Nanobody variants against a Treponema 4-fold beta flower domain-containing protein

The target was a 4-fold beta flower domain-containing protein from Treponema: MEYIFDKEGNPLGVVQGAYIRDMEGNPVGQLKGEHVHKLSGGYVGELKDGMILDMHKGTLGNAGYAENPGKGMHPMAHSPRPPVRTVFEDAWERLFDDGL

Starting nanobody, numbered sequentially along the chain: QVQLVESGGGMVQPGGSLRLSCAASGFTFRYRPMSWVRRAPGKGPEWVSVVSNYGNRTSYADSVEGRFTISRDNAKNTLYLQMNSLKPEDTALYYCARLIRYGNEMIYDWWGQGTQVTVSS

Predicted complex (target, then binder):
Amino acid sequence: MEYIFDKEGNPLGVVQGAYIRDMEGNPVGQLKGEHVHKLSGGYVGELKDGMILDMHKGTLGNAGYAENPGKGMHPMAHSPRPPVRTVFEDAWERLFDDGL
Amino acid sequence: QVQLVESGGGMVQPGGSLRLSCAASGFTFRYRPMSWVRRAPGKGPEWVSVVSNYGNRTSYADSVEGRFTISRDNAKNTLYLQMNSLKPEDTALYYCARLIRYGNEMIYDWWGQGTQVTVSS
């Protein structure tokens, strides 16, 4: 199971198939190659080094709405990993501004 | 364990005001849009208002627009509904509800127990 972390190493979610899910198994994003989009399709960032990072590739365009992914299984708990330094902004929180 | 606990209901005369609160726990509050839904006696659920996860987008049912204001305080994990110019037809059990995206829809995946609002002379 591929986990997603913040820069401090705290687990935030997992990759499951074409979806990004939180630690409750709820879908929160979609993955197109390494490009991360909101469920509504808006670009968020890139999956790199176990994080979602804004690597300034948003001009590649938006995806469509995700198909109905359903609730996945609860991910197994994961302990924090060591912090990871990067010059890119952590974009995890952008997943949650997903339209009304 | 997820909990949504509404409060602030009561009896009020027409034209009065009330402020409802919903205390959220057991999940990351800022990750979820939130909504108020009401059930009047003998009727099914009626959507009242919704607020985005950051509080920067809101929407209201036509019957309450201009009178009700939804807001949230993500630091306090609390959702609010300010209700002004209350009418007898606003009498209902008011629920706090949590939303999640499901395809091209938003659906409710958790509800509180509700707080009663009664508007009468």

All structures and binding changes described here were predicted computationally, not observed in experiments.

Mutant 1 made the edits Y31E and R57K in the starting design, the initial reference. In CDR1, Tyr31 had hydrogen-bonded to target Trp92 and rested against Phe96, while Arg57 in CDR2 had formed a salt bridge with target Asp97. The result was a large predicted loss. No reliable complex emerged, so the cause was uncertain, although a carboxylate would be a poor substitute for a ring beside aromatic residues.

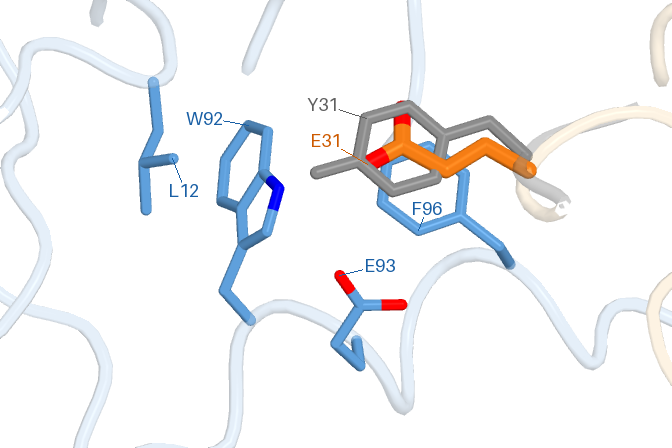
Y31E near target Trp92, Glu93 and Phe96, with the old side chain gray, the new one orange and target residues blue. Here and below, any dashes link polar atoms that lie close in one sampled model; the description keeps to bonds found in a majority of the models.

Mutant 2 combined R32H and Y102L. Arg32 had only grazed target Asn26, and Tyr102 in CDR3 had lain against target Asn68. The modelled interface improved, and this became the reference. His32 made little contact, but Leu102 nestled among target Pro27, Asn68, Pro69 and Gly70, suggesting that an aliphatic side chain suited these proline-containing loops. Elsewhere, binder Arg98 gained a salt bridge to target Glu24, and binder Arg57 lost its bridge to Asp97.

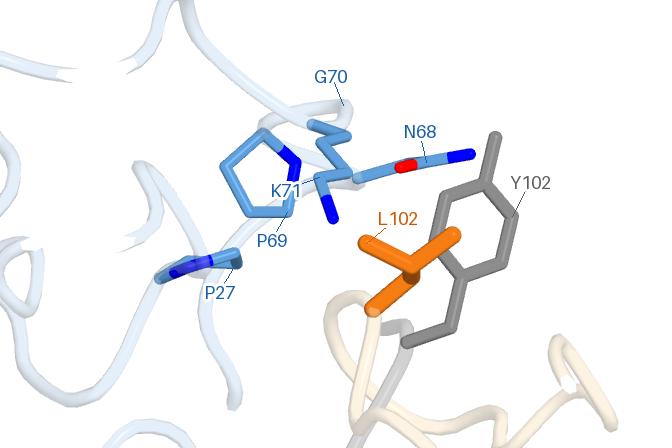
Y102L among target Pro27, Asn68, Pro69 and Gly70.

Mutant 3 carried Y54R, R57V and G103I. Tyr54 had hydrogen-bonded to target Glu93 and touched Phe96 and Asp97, Arg57 had leaned on target Leu100, and Gly103 had skimmed the target loop from Tyr65 to Pro69. It came out far behind in the prediction. Arg54 paired with target Asp97, Val57 still met Leu100, and Ile103 pressed against target Leu39, Tyr65, Asn68 and Pro69. Binder Tyr31 and Asn53 lost some packing, which may have mattered, but no single edit could be blamed.

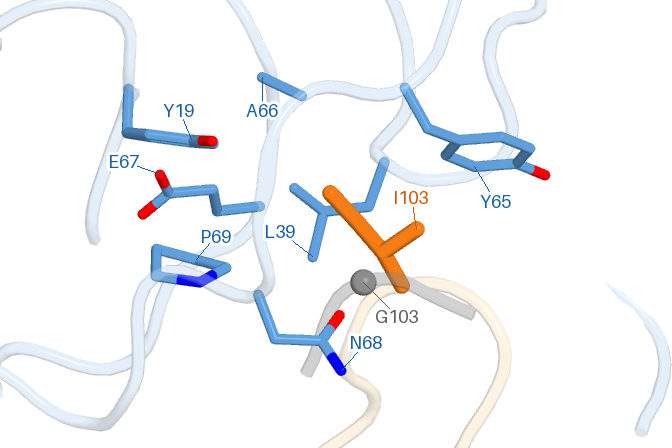
G103I beside target Leu39, Tyr65, Asn68 and Pro69.

Mutant 4 introduced S52F and N53W in CDR2, where Ser52 had contacted target Leu100 and Asn53 target Phe96. The pair was predicted to be severely damaging. The nanobody could not be placed with confidence, perhaps because two adjacent aromatic side chains needed more room than the site offered.

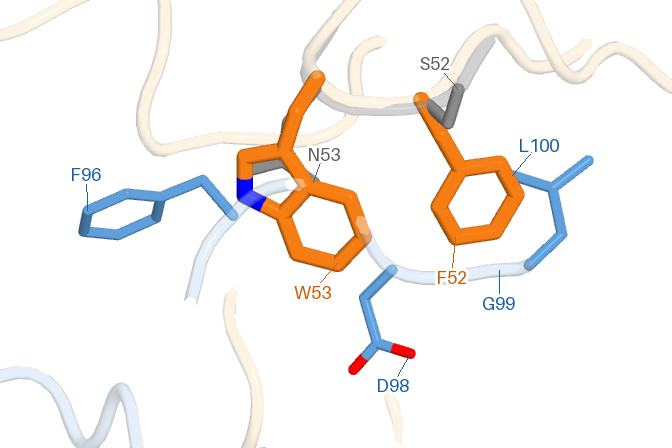
S52F and N53W near target Phe96 and Leu100.

Mutant 5 brought together S52D, Y54R and T58I. Ser52 had sat against target Leu100, which Thr58 only brushed, and Tyr54 had engaged target Glu93, Phe96 and Asp97. It was predicted to bind better, and all three edits were carried forward. Asp52 and Ile58 kept much the same contacts, Arg54 formed a salt bridge with target Asp97, and binder Asn53 regained a hydrogen bond to the target's Phe96 backbone. Charge pairing with this acidic stretch plausibly helped, though Y54R had also been in mutant 3 and was never tested alone.

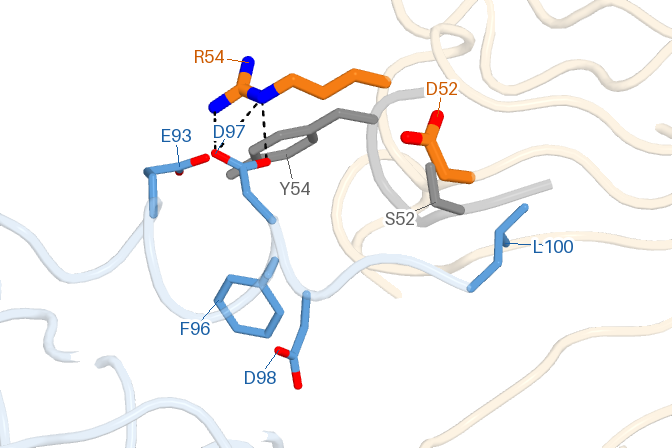
Y54R and S52D with target Glu93, Phe96, Asp97 and Leu100.

Mutant 6 had the single edit H32R, restoring the starting residue where histidine had scarcely reached target Asn26. A predicted gain made it the new reference. Arg32 now formed a salt bridge with Asp22 on a target strand, and binder Pro33 recovered its contact with target Leu100, although binder Tyr31 lost its hydrogen bond to Trp92. Arginine's reach and steady positive charge probably suited this acidic patch better than histidine did.

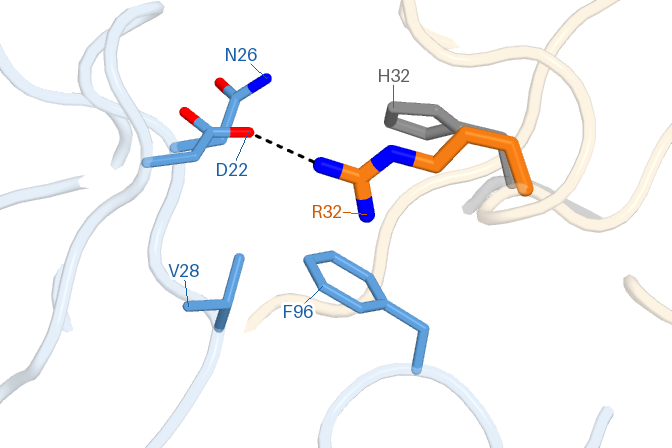
H32R near target Asp22, Asn26 and Val28.

Mutant 7 contained Y31L, R98S and L102I. Tyr31 had lain against Trp92, Glu93 and Phe96 on a target helix, hydrogen-bonding to Glu93. Arg98 had paired with target Glu24 while close to the like-charged Lys71, and Leu102 had touched target Pro27 and Gly70. The modelled interface deteriorated sharply. There was no dependable binding geometry to inspect, but removing both an aromatic contact and a salt bridge may have outweighed any relief of repulsion.

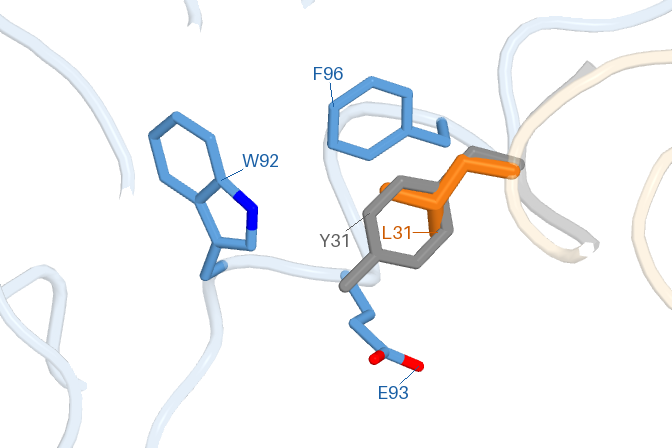
Y31L beside target Trp92, Glu93 and Phe96.

Mutant 8 joined Y31L with N53M and R98L. Tyr31 and Arg98 had the contacts just described, and Asn53 had hydrogen-bonded to target Asp97 and the Phe96 backbone. This mutant was predicted to bind far worse. Its position on the target was unresolved. All three edits removed polar groups that had partners on the target, a possible cost that could not be divided among them.

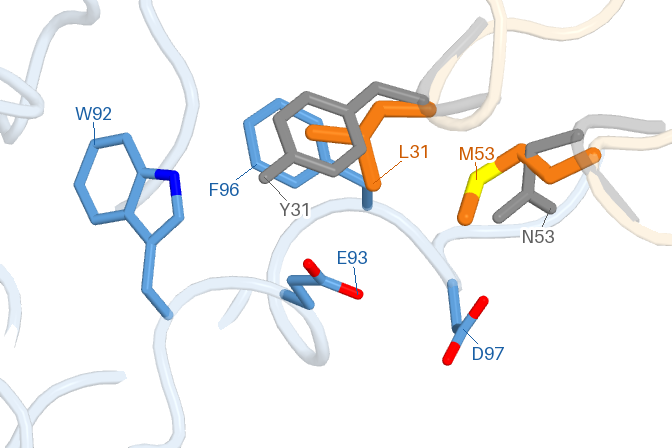
Y31L and N53M near target Trp92, Glu93, Phe96 and Asp97.

Mutant 9 made the reversion L102Y, where leucine had rested on target Pro27 and Gly70. It came out behind in the prediction. The tyrosine lay against target Asn68 instead, and target Lys71 lost both its packing with binder Ile100 and its salt bridge with binder Asp109. New contacts elsewhere did not compensate. Leucine seemed to seat CDR3 better, which supported Y102L as the useful edit in mutant 2.

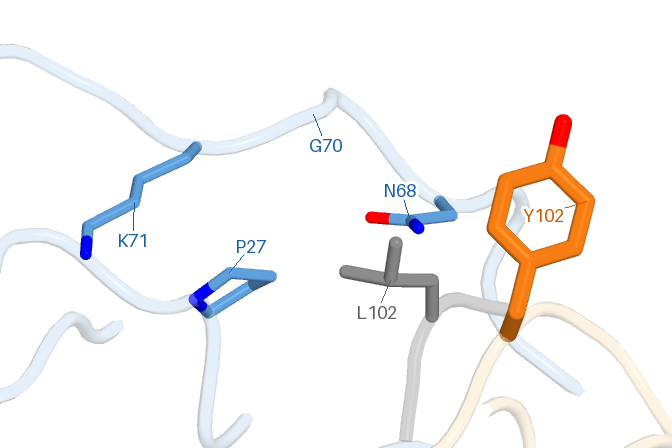
L102Y among target Pro27, Asn68, Gly70 and Lys71.

Mutant 10 altered CDR3 with L102I, G103R and D109E. Leu102 had met target Pro27 and Gly70, Gly103 had lightly touched target Leu39 and the Tyr65 to Pro69 loop, and Asp109 had paired with target Lys71. The predicted loss was large, and no trustworthy arrangement of the two proteins was found. Replacing glycine with arginine was the most drastic change chemically, but the two conservative edits could also have contributed.

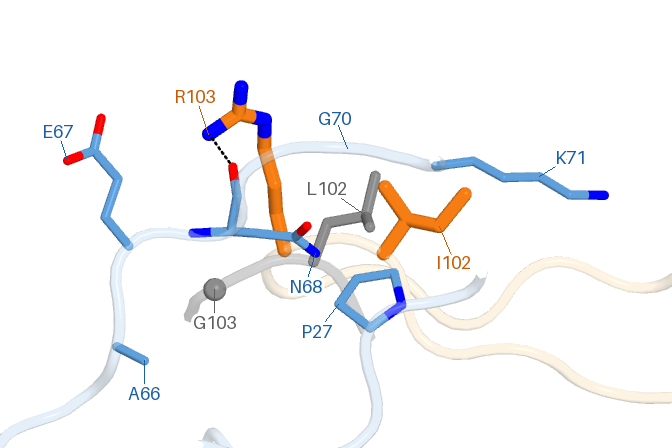
G103R and L102I near target Pro27, Glu67, Asn68 and Gly70.

Mutant 11 tested N53H alone, replacing the asparagine that had hydrogen-bonded to target Asp97 and the Phe96 backbone. The modelled interface deteriorated. His53 kept those bonds and added packing against both residues, while binder Arg54 lost its packing on Asp97. The ring may have disturbed its neighbour, but the contacts did not clearly explain the result.

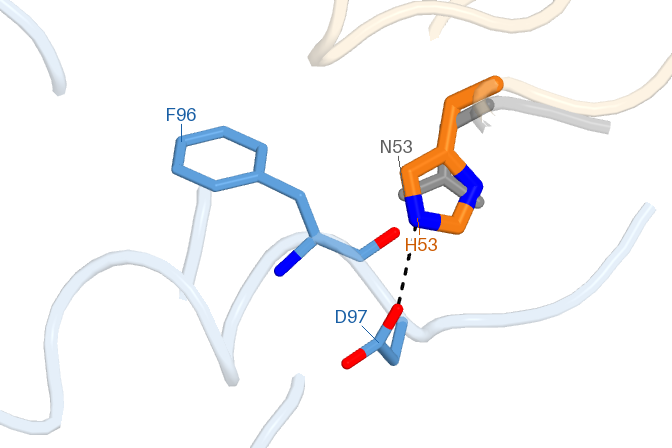
N53H beside target Phe96 and Asp97.

Mutant 12 carried D52Y, at a position that had contacted target Leu100. The edit was predicted to be highly damaging and left no convincing bound structure. Serine and aspartate had both been accommodated here, whereas tyrosine and the phenylalanine of mutant 4 accompanied large losses, pointing to a size limit.

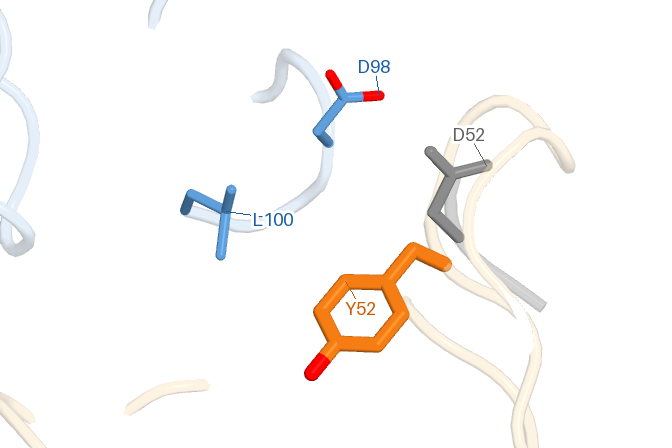
D52Y near target Asp98 and Leu100.

Mutant 13 introduced G103F, where glycine had just reached target Leu39 and the Tyr65 to Pro69 loop. It fell far behind the reference in the prediction. Phe103 lay against target Asn68, and contacts shifted elsewhere, with binder Pro33 losing its packing on target Leu100 and binder Ile100 moving from target Lys71 to Asn26. Together with mutants 3 and 10, this suggested that CDR3 needed glycine's small size or backbone freedom here.

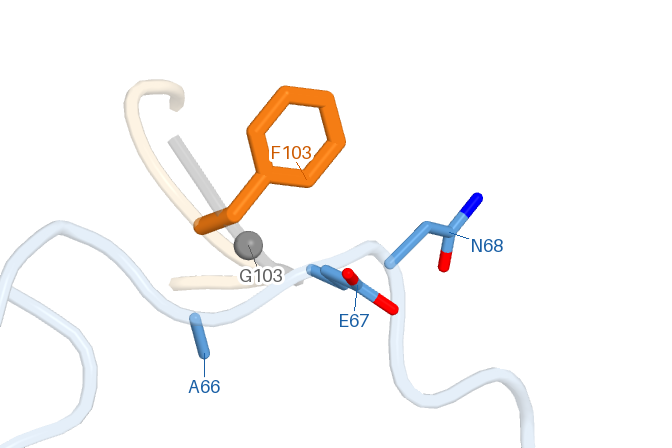
G103F beside target Ala66, Glu67 and Asn68.

Mutant 14 made the edit V50F, replacing a valine that had nestled against target Leu100. Predicted binding was much worse, and the model settled on no clear complex. Binder Pro33, Asp52 and Met106 also surrounded that leucine, so a phenyl ring probably crowded the space it occupied.

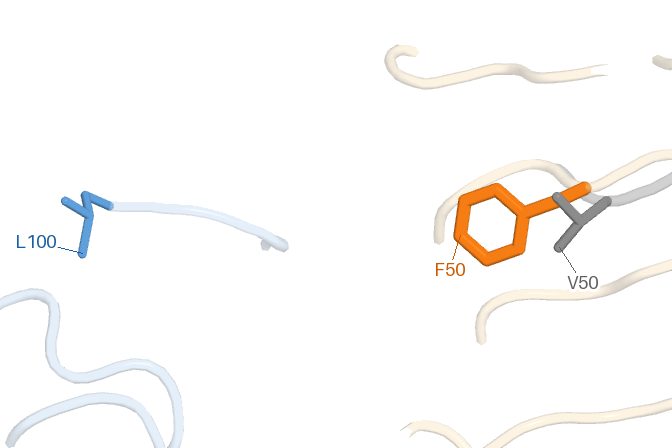
V50F next to target Leu100.

Mutant 15 paired Y31L with R101L. Tyr31 had engaged target Trp92, Glu93 and Phe96, while Arg101 had touched target Leu39 and held Asp98 through a salt bridge and a hydrogen bond to its backbone. A large predicted loss followed, with the binding mode left uncertain. Leucine could reproduce neither residue's polar contacts, so either edit might have been responsible.

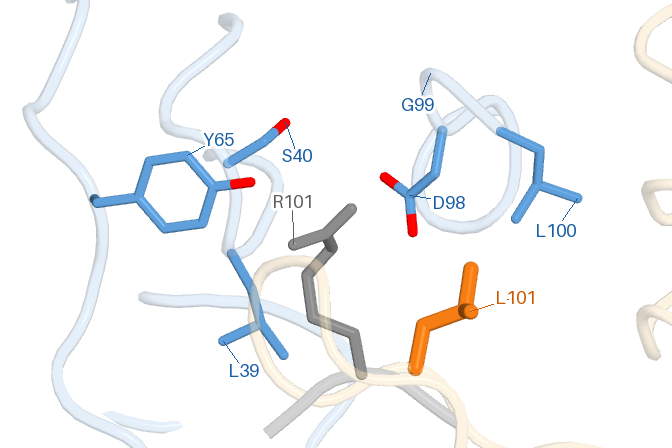
R101L near target Leu39, Ser40 and Asp98.

Mutant 16 combined R32E and N104E. Arg32 had formed a salt bridge with target Asp22, and Asn104 had rested on target Tyr65. The combination was predicted to be very damaging. No credible placement was obtained. Repulsion between Glu32 and target Asp22 would fit the earlier preference for arginine over histidine, though the effect of N104E could not be separated.

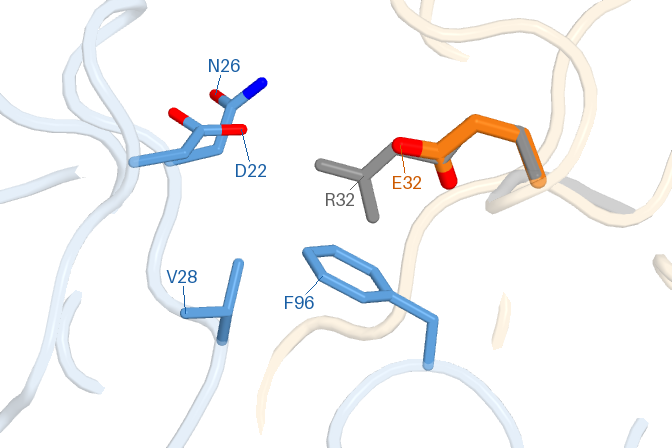
R32E near target Asp22, Asn26 and Val28.

The best design in the series was mutant 6, which differed from the start by S52D, Y54R, T58I and Y102L and was predicted to bind far better: QVQLVESGGGMVQPGGSLRLSCAASGFTFRYRPMSWVRRAPGKGPEWVSVVDNRGNRISYADSVEGRFTISRDNAKNTLYLQMNSLKPEDTALYYCARLIRLGNEMIYDWWGQGTQVTVSS

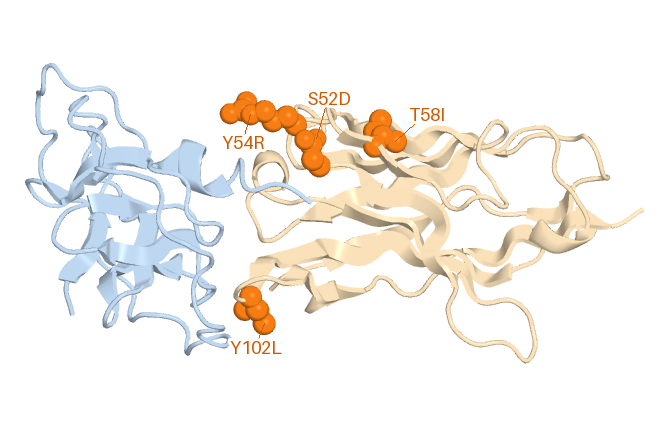
The whole final complex, with the target pale blue, the binder pale orange and the side chains that differ from the start as orange spheres.

Overall, the predictions favored a binder that met this target's acidic residues with arginines. Binder Arg30, Arg32, Arg54, Arg98 and Arg101 paired with target Glu93, Asp22, Asp97, Glu24 and Asp98, respectively, although only Arg32 was isolated by a single edit. Binder Asp109 supplied the opposite charge for target Lys71. Against the target helix, the favored binder residues were Asn53 and Tyr31, the latter only ever replaced alongside other edits.

The predictions also favored compact side chains at binder positions 50 and 52 around target Leu100, leucine over tyrosine at binder position 102 against target Pro27 and Gly70, and glycine at binder position 103. They argued against aromatic bulk at 50, 52 or 103 and, less directly, against an acidic residue at 32 or the removal of side chains that made hydrogen bonds and salt bridges in the best design.